# Reshaping a minibinder against a Corynebacterium methyltransferase domain

The target was a methyltransferase domain from Corynebacterium: MNHDFEQFYASQDQVWSGNPNENLVNALGDVPPGTALDIGCGEGADVKWLHDQGWVVTGIDPSATAIERTRAKCPEATLHVGTFEELELGTYDLIVASYVPLAKDAGKKLKACLNDGGKLVLLHHEFPLHQAPEDYLMPHNAHELLGGEWDIKVTKKQRSVQHGKGKHHKDDLLLTATVREHAK

The starting design was a 65-residue minibinder: QELSLFKQLYEAAKNAKTFEELMERLREIIKENPDEFDGDDDSLDLLDRHLLRFLLRIFEFNRSQ

Computed backbone of the complex, before any changes:
């Protein structure tokens, strides 16, 4: 457990916005609910939203404080303290990771954790050319790292900062992917 | 020479040894890039919250390895 990160969470009443991610909401609003895994669920805004849409939600986050805040917000969710890489997990119709790093080789476990016809959704910043992180599975390198057994679509999305002090662009990449079925 | 803003932020998260060192480096980067962060403030509130979330998780990911 990283004590410094837990102290940061514990020193704040609310670290994140409390609102579900708009681009995730837009991508999933019409998808029939099933079981969902939210990797790096934070304080549970997306977990709560998925639950309210009818999903049976599992949330995971390495911060115990984040998990307890998610539990208070959505007691119906199944919640675990840990990383995707270290936890033993079930299978899901939807796996979501928003603004969190995944190991470069996460595709094998992601495939094992998806039900037939299940969907992977990754949401990350669009980084400038030649400066994107290469040490993690990201939308920009997913075709290479996941490979040809996945059907991958990457779409550019924008977020507006309605107010606040940052002025840099809020361009995102939304990845949706499914595992291709073998003909036999 | 001079790294881009995103490269500086990513390298800070990747290389910081302690949480305090990370926070100090992030504030320094904000202060050094006034065109991106609207003036002479070094508050972490000037970073996009999703970007900050990602940077903190990189820091945690690298320390757990």
């Amino acid at each position: 457990m990283n004590h410094d990160f837990e102290q940061f969470y514990a020193s704040q009443d609310q670290v994140w916005s409390g609102n579900p991610n708009e681009n995730l909401v837009n991508a999933l609003g019409d998808v029939p609910p099933g079981t969902a895994l939210d990797i790096g669920c934070g304080e549970g805004a997306d977990v709560k939203w998925l639950h309210d849409q009818g999903w049976v939600v599992t949330g995971i986050d390495p911060s115990a404080t984040a998990i307890e805040r998610t539990r208070a917000k959505c007691p119906e969710a199944t919640l675990h303290v840990g990383t995707f890489e270290e936890l033993e997990l079930g299978t899901y119709d939807l796996i979501v990771a928003s603004y969190v790093p995944l190991a470069k080789d996460a595709g094998k476990k992601l495939k094992a954790c998806l039900n037939d016809g299940g969907k992977l959704v990754l949401l990350h910043h669009e980084f400038p050319l030649h400066q994107a992180p290469e040490d993690y599975l990201m939308p920009h390198n997913a075709h290479e790292l996941l490979g040809g057994e996945w059907d991958i679509k990457v779409t550019k999305k924008q977020r507006s900062v309605q107010h606040g002090k940052g002025k840099h662009h809020k361009d995102d990449l939304l990845l949706t992917a499914t595992v291709r079925e073998h003909a036999k | 020479q001079e790294l881009s803003l995103f490269k500086q932020l990513y390298e800070a998260a990747k290389n910081a040894k302690t949480f305090e060192e990370l926070m100090e480096r992030l504030r320094e980067i904000i202060k050094e890039n006034p065109d991106e962060f609207d003036g002479d403030d070094d508050s972490l509130d000037l970073l996009d919250r999703h970007l900050l979330r990602f940077l903190l998780r990189i820091f945690e990911f690298n320390r757990s390895q």

The binder's third helix lay against a largely hydrophobic site, with target F5, F8 and W16 in one patch and Y99, P101, F127 and Y136 in another. Target D61, D135 and R159 supplied charged partners.

All structures and outcomes here come from a prediction model, and real binding may differ. Each step applied its swaps to the running best, initially the starting design.

## Step 1: T18R and D48F

With the loop swaps T18R and D48F, computed binding went down. Binder T18 had only grazed target D4, whereas D48 had hydrogen-bonded to target H125 and formed a salt bridge with R159. Phenylalanine's side chain can do neither, a plausible cost, but the variant could not be placed reliably. Both swaps were dropped.

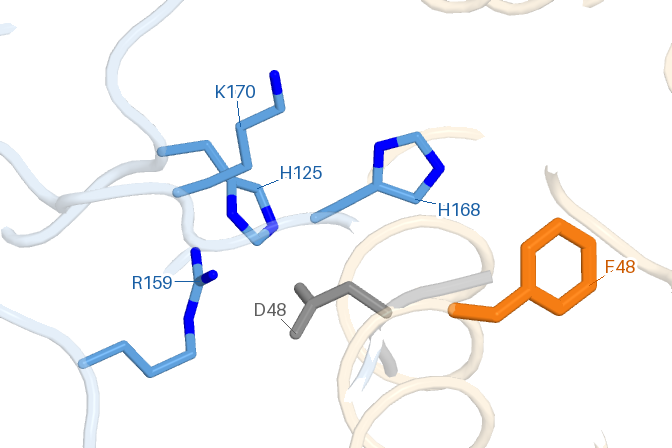
D48F near target H125 and R159, with the old side chain gray, the new one orange and target residues blue. These views use one predicted model apiece and draw its polar contacts as dashes; the text follows the consensus of the predictions, so the two can differ.

## Step 2: R49V and H50L

R49V and H50L, in helix 3, were predicted to be neutral and were not kept. Valine rested against target V15, where arginine had brushed W16. Leucine preserved histidine's packing on target Y99 and R159, suggesting that those contacts did not require a ring.

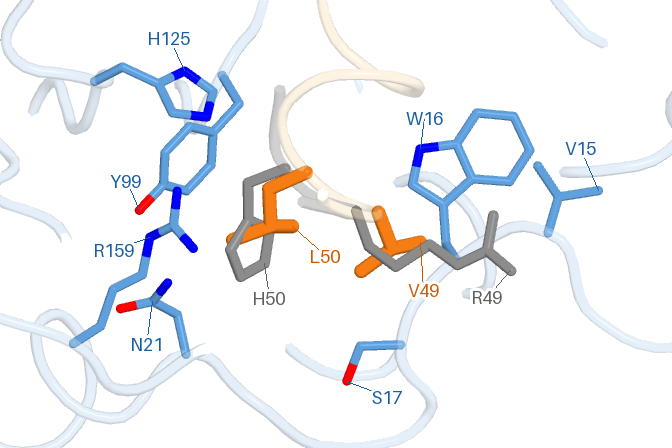
H50L and R49V beside target V15, W16, Y99 and R159.

## Step 3: D48E, F54H, E60I and N62F

Predicted binding was far weaker with D48E, F54H, E60I and N62F, so the starting design stayed. Binder F54 had filled a pocket including target Y99, P101, F127 and M138, which probably suited the smaller, more polar histidine poorly. N62F also removed a side chain that had hydrogen-bonded to target Y136. With the new pose uncertain, no single swap could be blamed.

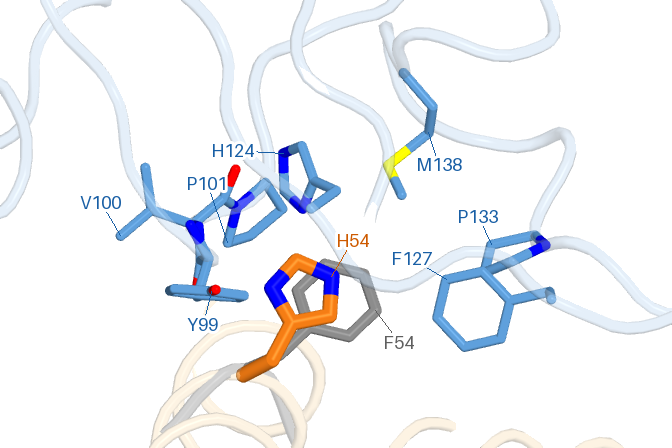
F54H laid onto the earlier design's pose, among target Y99, P101, F127 and M138.

## Step 4: R49Q and L51I

R49Q and L51I left computed binding about level and were set aside. Within helix 3, glutamine gained packing on target W16 and S17. Isoleucine still touched target H125 but lacked the hydrogen bond made by leucine's backbone, so gains and losses may have cancelled.

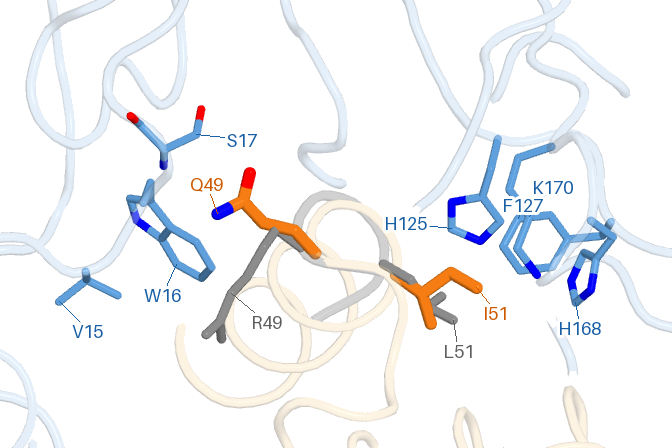
L51I and R49Q near target W16, S17 and H125.

## Step 5: H50S and R53M

H50S and R53M were predicted to be beneficial and entered the running best. Binder R53 had touched target W16 and hydrogen-bonded to the G40 backbone. Methionine, flexible and nonpolar, instead nestled among target F5, F8, Y9, V15 and W16. A helical turn away, serine kept the contact with target Y99 and added a hydrogen bond to H125. Either change could have helped.

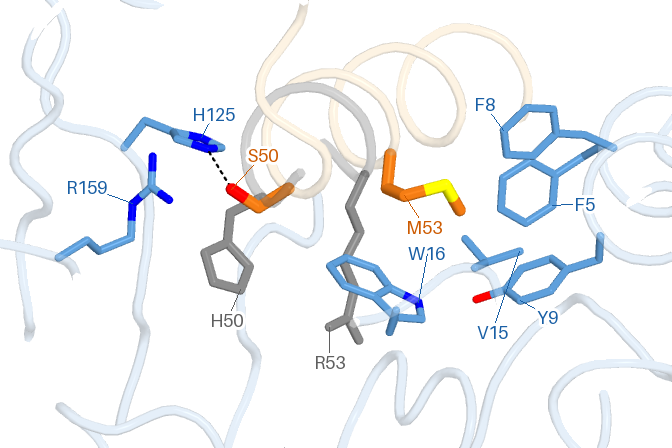
R53M and H50S with target F5, F8, Y9, W16 and H125.

## Step 6: F37V, D48Y, M53I and F54W

Computed binding went down sharply with F37V, D48Y, M53I and F54W, and all were discarded. Isoleucine reached only target V15 and W16, losing much of methionine's aromatic surroundings. Tyrosine gave up the salt bridge to target R159, and valine lost phenylalanine's packing on H168. Tryptophan stayed in the pocket and hydrogen-bonded to target H124, but new contacts apparently could not cover the losses.

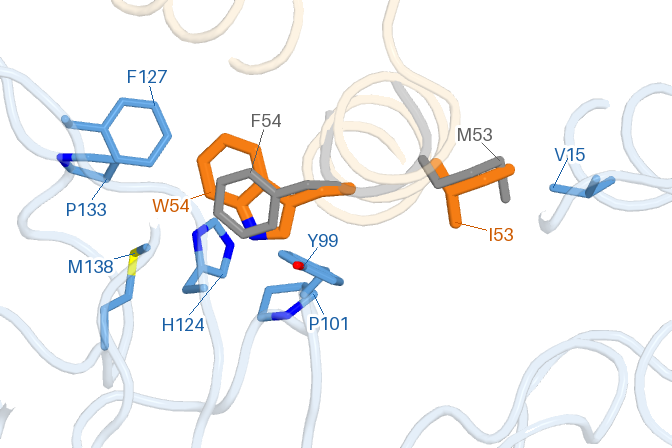
F54W and M53I among target V15, Y99, H124 and F127.

## Step 7: F19P and R49E

F19P and R49E were predicted to be deleterious and went no further. Glutamate exchanged arginine's hydrogen bonds to target Q12 and V15 for bonds to S17. Proline, in helix 2, still touched target D4 and F8. However, binder M53 lost contact with target F5 and F8, hinting at a poorer fit on the aromatic patch.

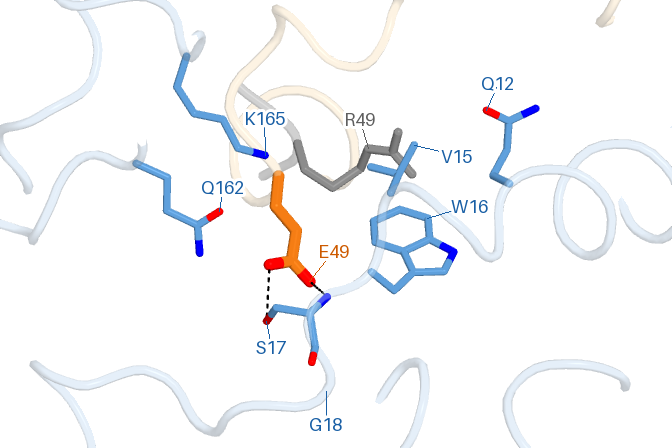
R49E beside target Q12, V15, W16 and S17.

## Step 8: L5S and N62E

Predicted binding was stronger with L5S and N62E, and both were carried forward. Serine in helix 1 merely skimmed target Q131, as leucine had. Glutamate in helix 3 kept asparagine's hydrogen bond to target Y136. The contacts did not explain the gain.

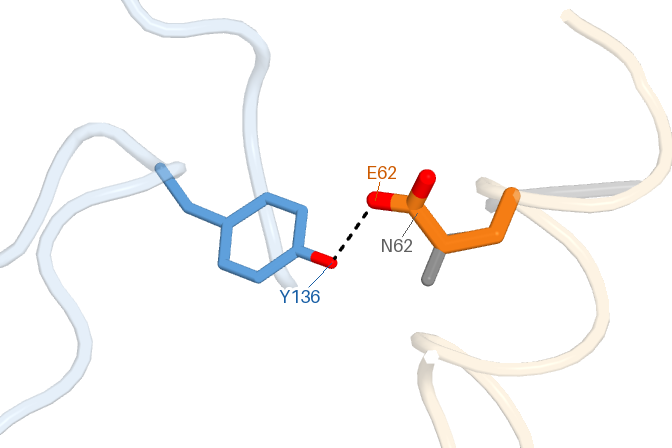
N62E next to target Y136.

## Step 9: K7A and I58V

K7A and I58V made little difference to computed binding, so the running best stood. Alanine lost lysine's packing on target Q131 but retained the backbone hydrogen bond. Valine, one carbon smaller than isoleucine, still reached target P101 and Y136.

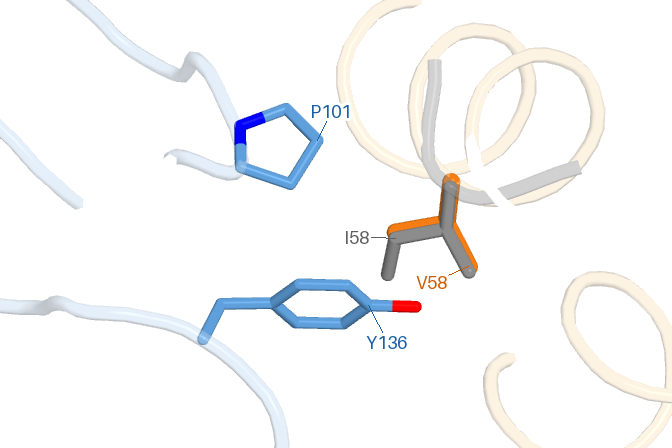
I58V against target P101 and Y136.

## Step 10: F19L and F61R

The pair F19L and F61R was predicted to be neutral and was not adopted. Binder F61 had rested on target A103 and Y136. Arginine kept the Y136 contact while adding a salt bridge to target E85 and a hydrogen bond to the P101 backbone. Meanwhile, binder position 19 lost its packing on target F8, possibly offsetting those additions.

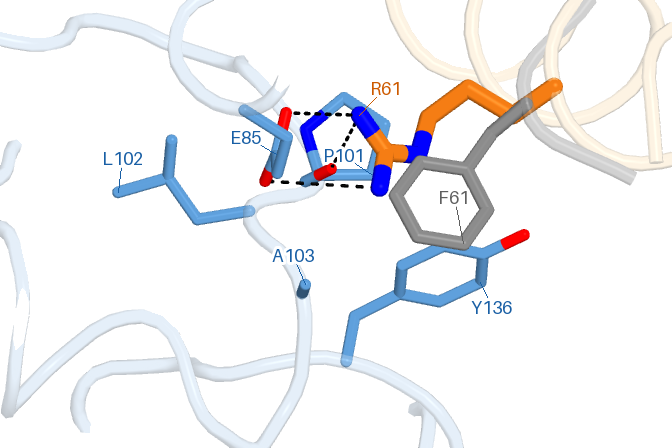
F61R with target E85, P101, A103 and Y136.

## Step 11: F6I and K7A

Computed binding went up with F6I and K7A, which joined the running best. In helix 1, isoleucine kept phenylalanine's contact with target F127 and traded Q131 and P133 for P128. Alanine still touched target Q131, and binder E2 and S4 gained hydrogen bonds to it. Smaller side chains may have let the binder's N-terminus settle more favorably.

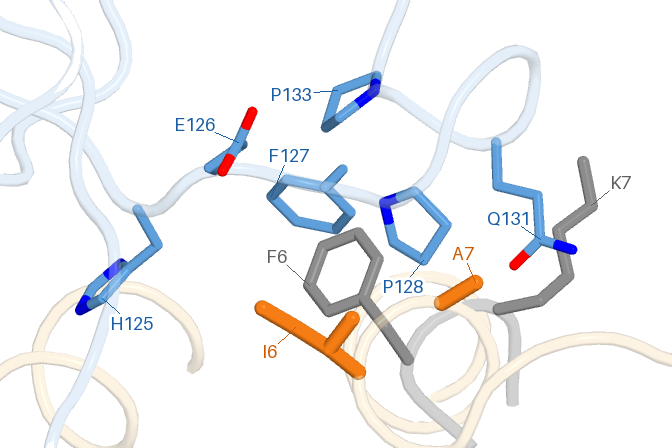
F6I and K7A near target F127, P128 and Q131.

## Step 12: S50Q and F54L

S50Q and F54L were predicted to be strongly deleterious and were rejected. Leucine touched target Y99 and H125 but lost the ring's contacts with P101, H124, F127 and M138, probably leaving the pocket underfilled. Glutamine kept serine's hydrogen bond to target R159 but not the one to H125, so it may have contributed too.

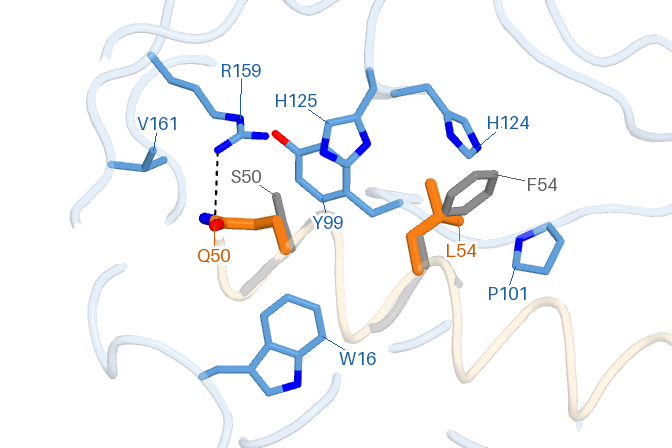
F54L and S50Q among target Y99, P101, H124, H125 and R159.

## Step 13: M53R and F61I

Predicted binding was essentially unchanged by M53R and F61I, and neither was retained. Arginine gave up most of methionine's aromatic neighbors for a salt bridge with target D61 and a hydrogen bond to the G40 backbone. Isoleucine kept the contact with target Y136 and exchanged A103 for P101. Binder position 53 thus seemed able to use either polar or nonpolar partners.

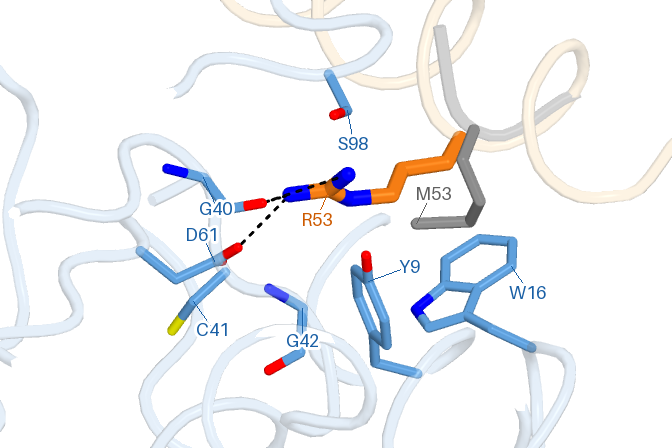
M53R beside target W16, G40 and D61.

## Step 14: L3F and A7L

L3F and A7L weakened predicted binding, leaving the running best in place. Both original residues had sat against target Q131, which their larger replacements hardly reached. Binder E2 and S4 also lost their hydrogen bonds to it, suggesting that added bulk displaced the N-terminus.

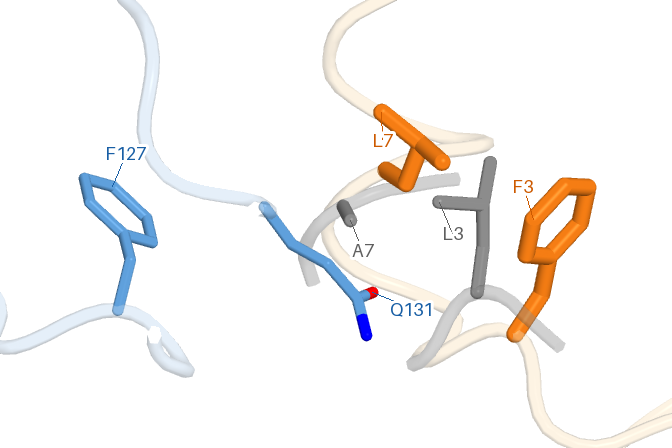
A7L and L3F near target F127 and Q131.

## Step 15: T18S, L46Q, I58V and F61R

With T18S, L46Q, I58V and F61R, computed binding went up, and the set was kept. Arginine again reached target E85 and the P101 backbone with polar contacts unavailable to phenylalanine, while valine preserved packing on P101 and Y136. In the loops, the backbone hydrogen bond at binder position 46 moved from target H163 to G164, and position 18 still had no lasting partner. The salt bridge is an appealing explanation, but no variant isolated it.

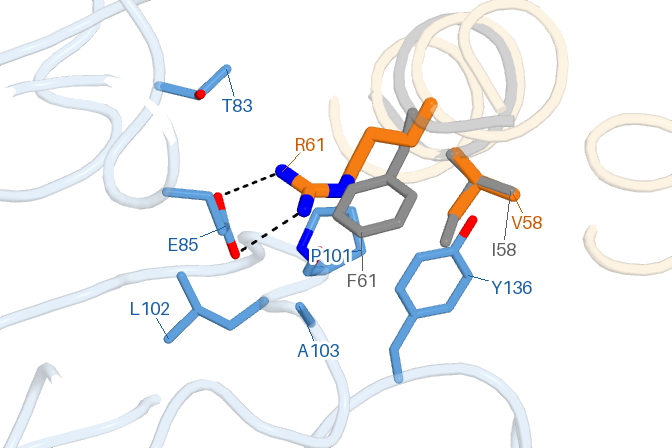
F61R and I58V with target E85, P101 and Y136.

## The resulting design

The overall best carried L5S, F6I, K7A, T18S, L46Q, H50S, R53M, I58V, F61R and N62E. Its predicted binding was far stronger than the starting design's, and its interface was modelled with confidence.

Its sequence was: QELSSIAQLYEAAKNAKSFEELMERLREIIKENPDEFDGDDDSLDQLDRSLLMFLLRVFERERSQ

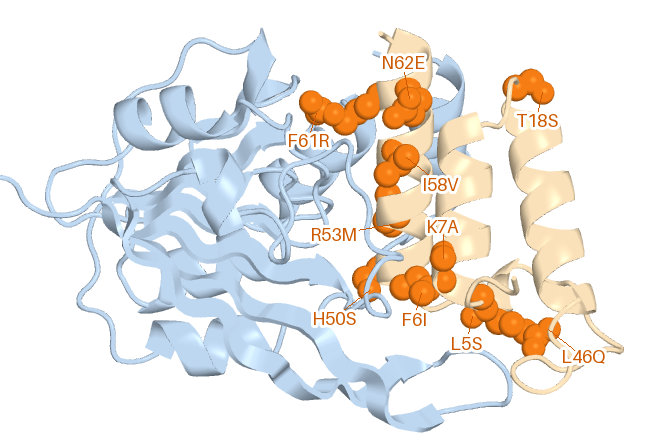
The final complex, with the target pale blue, the binder pale orange and side chains that differ from the start as orange spheres.

## What this target wants

The predictions favored an interface centered on binder helix 3, though swaps always came in groups, so individual preferences remain inferences. Phenylalanine suited position 54, in the pocket around target Y99, P101 and M138. A small, polar S50 paired well with a flexible, hydrophobic M53, although arginine at 53 was tolerated alongside F61I. Isoleucine or valine served at 58.

Around that core, the favored design matched charges: binder D48 with target R159, R57 with target D61, R61 with target E85, and K14 with target D135. Smaller nonpolar residues at binder positions 6 and 7 suited the target's F127–Q131 loop.

The predictions argued against replacing binder F54 or D48, adding bulk at 3 and 7 together, or combining proline at 19 with glutamate at 49.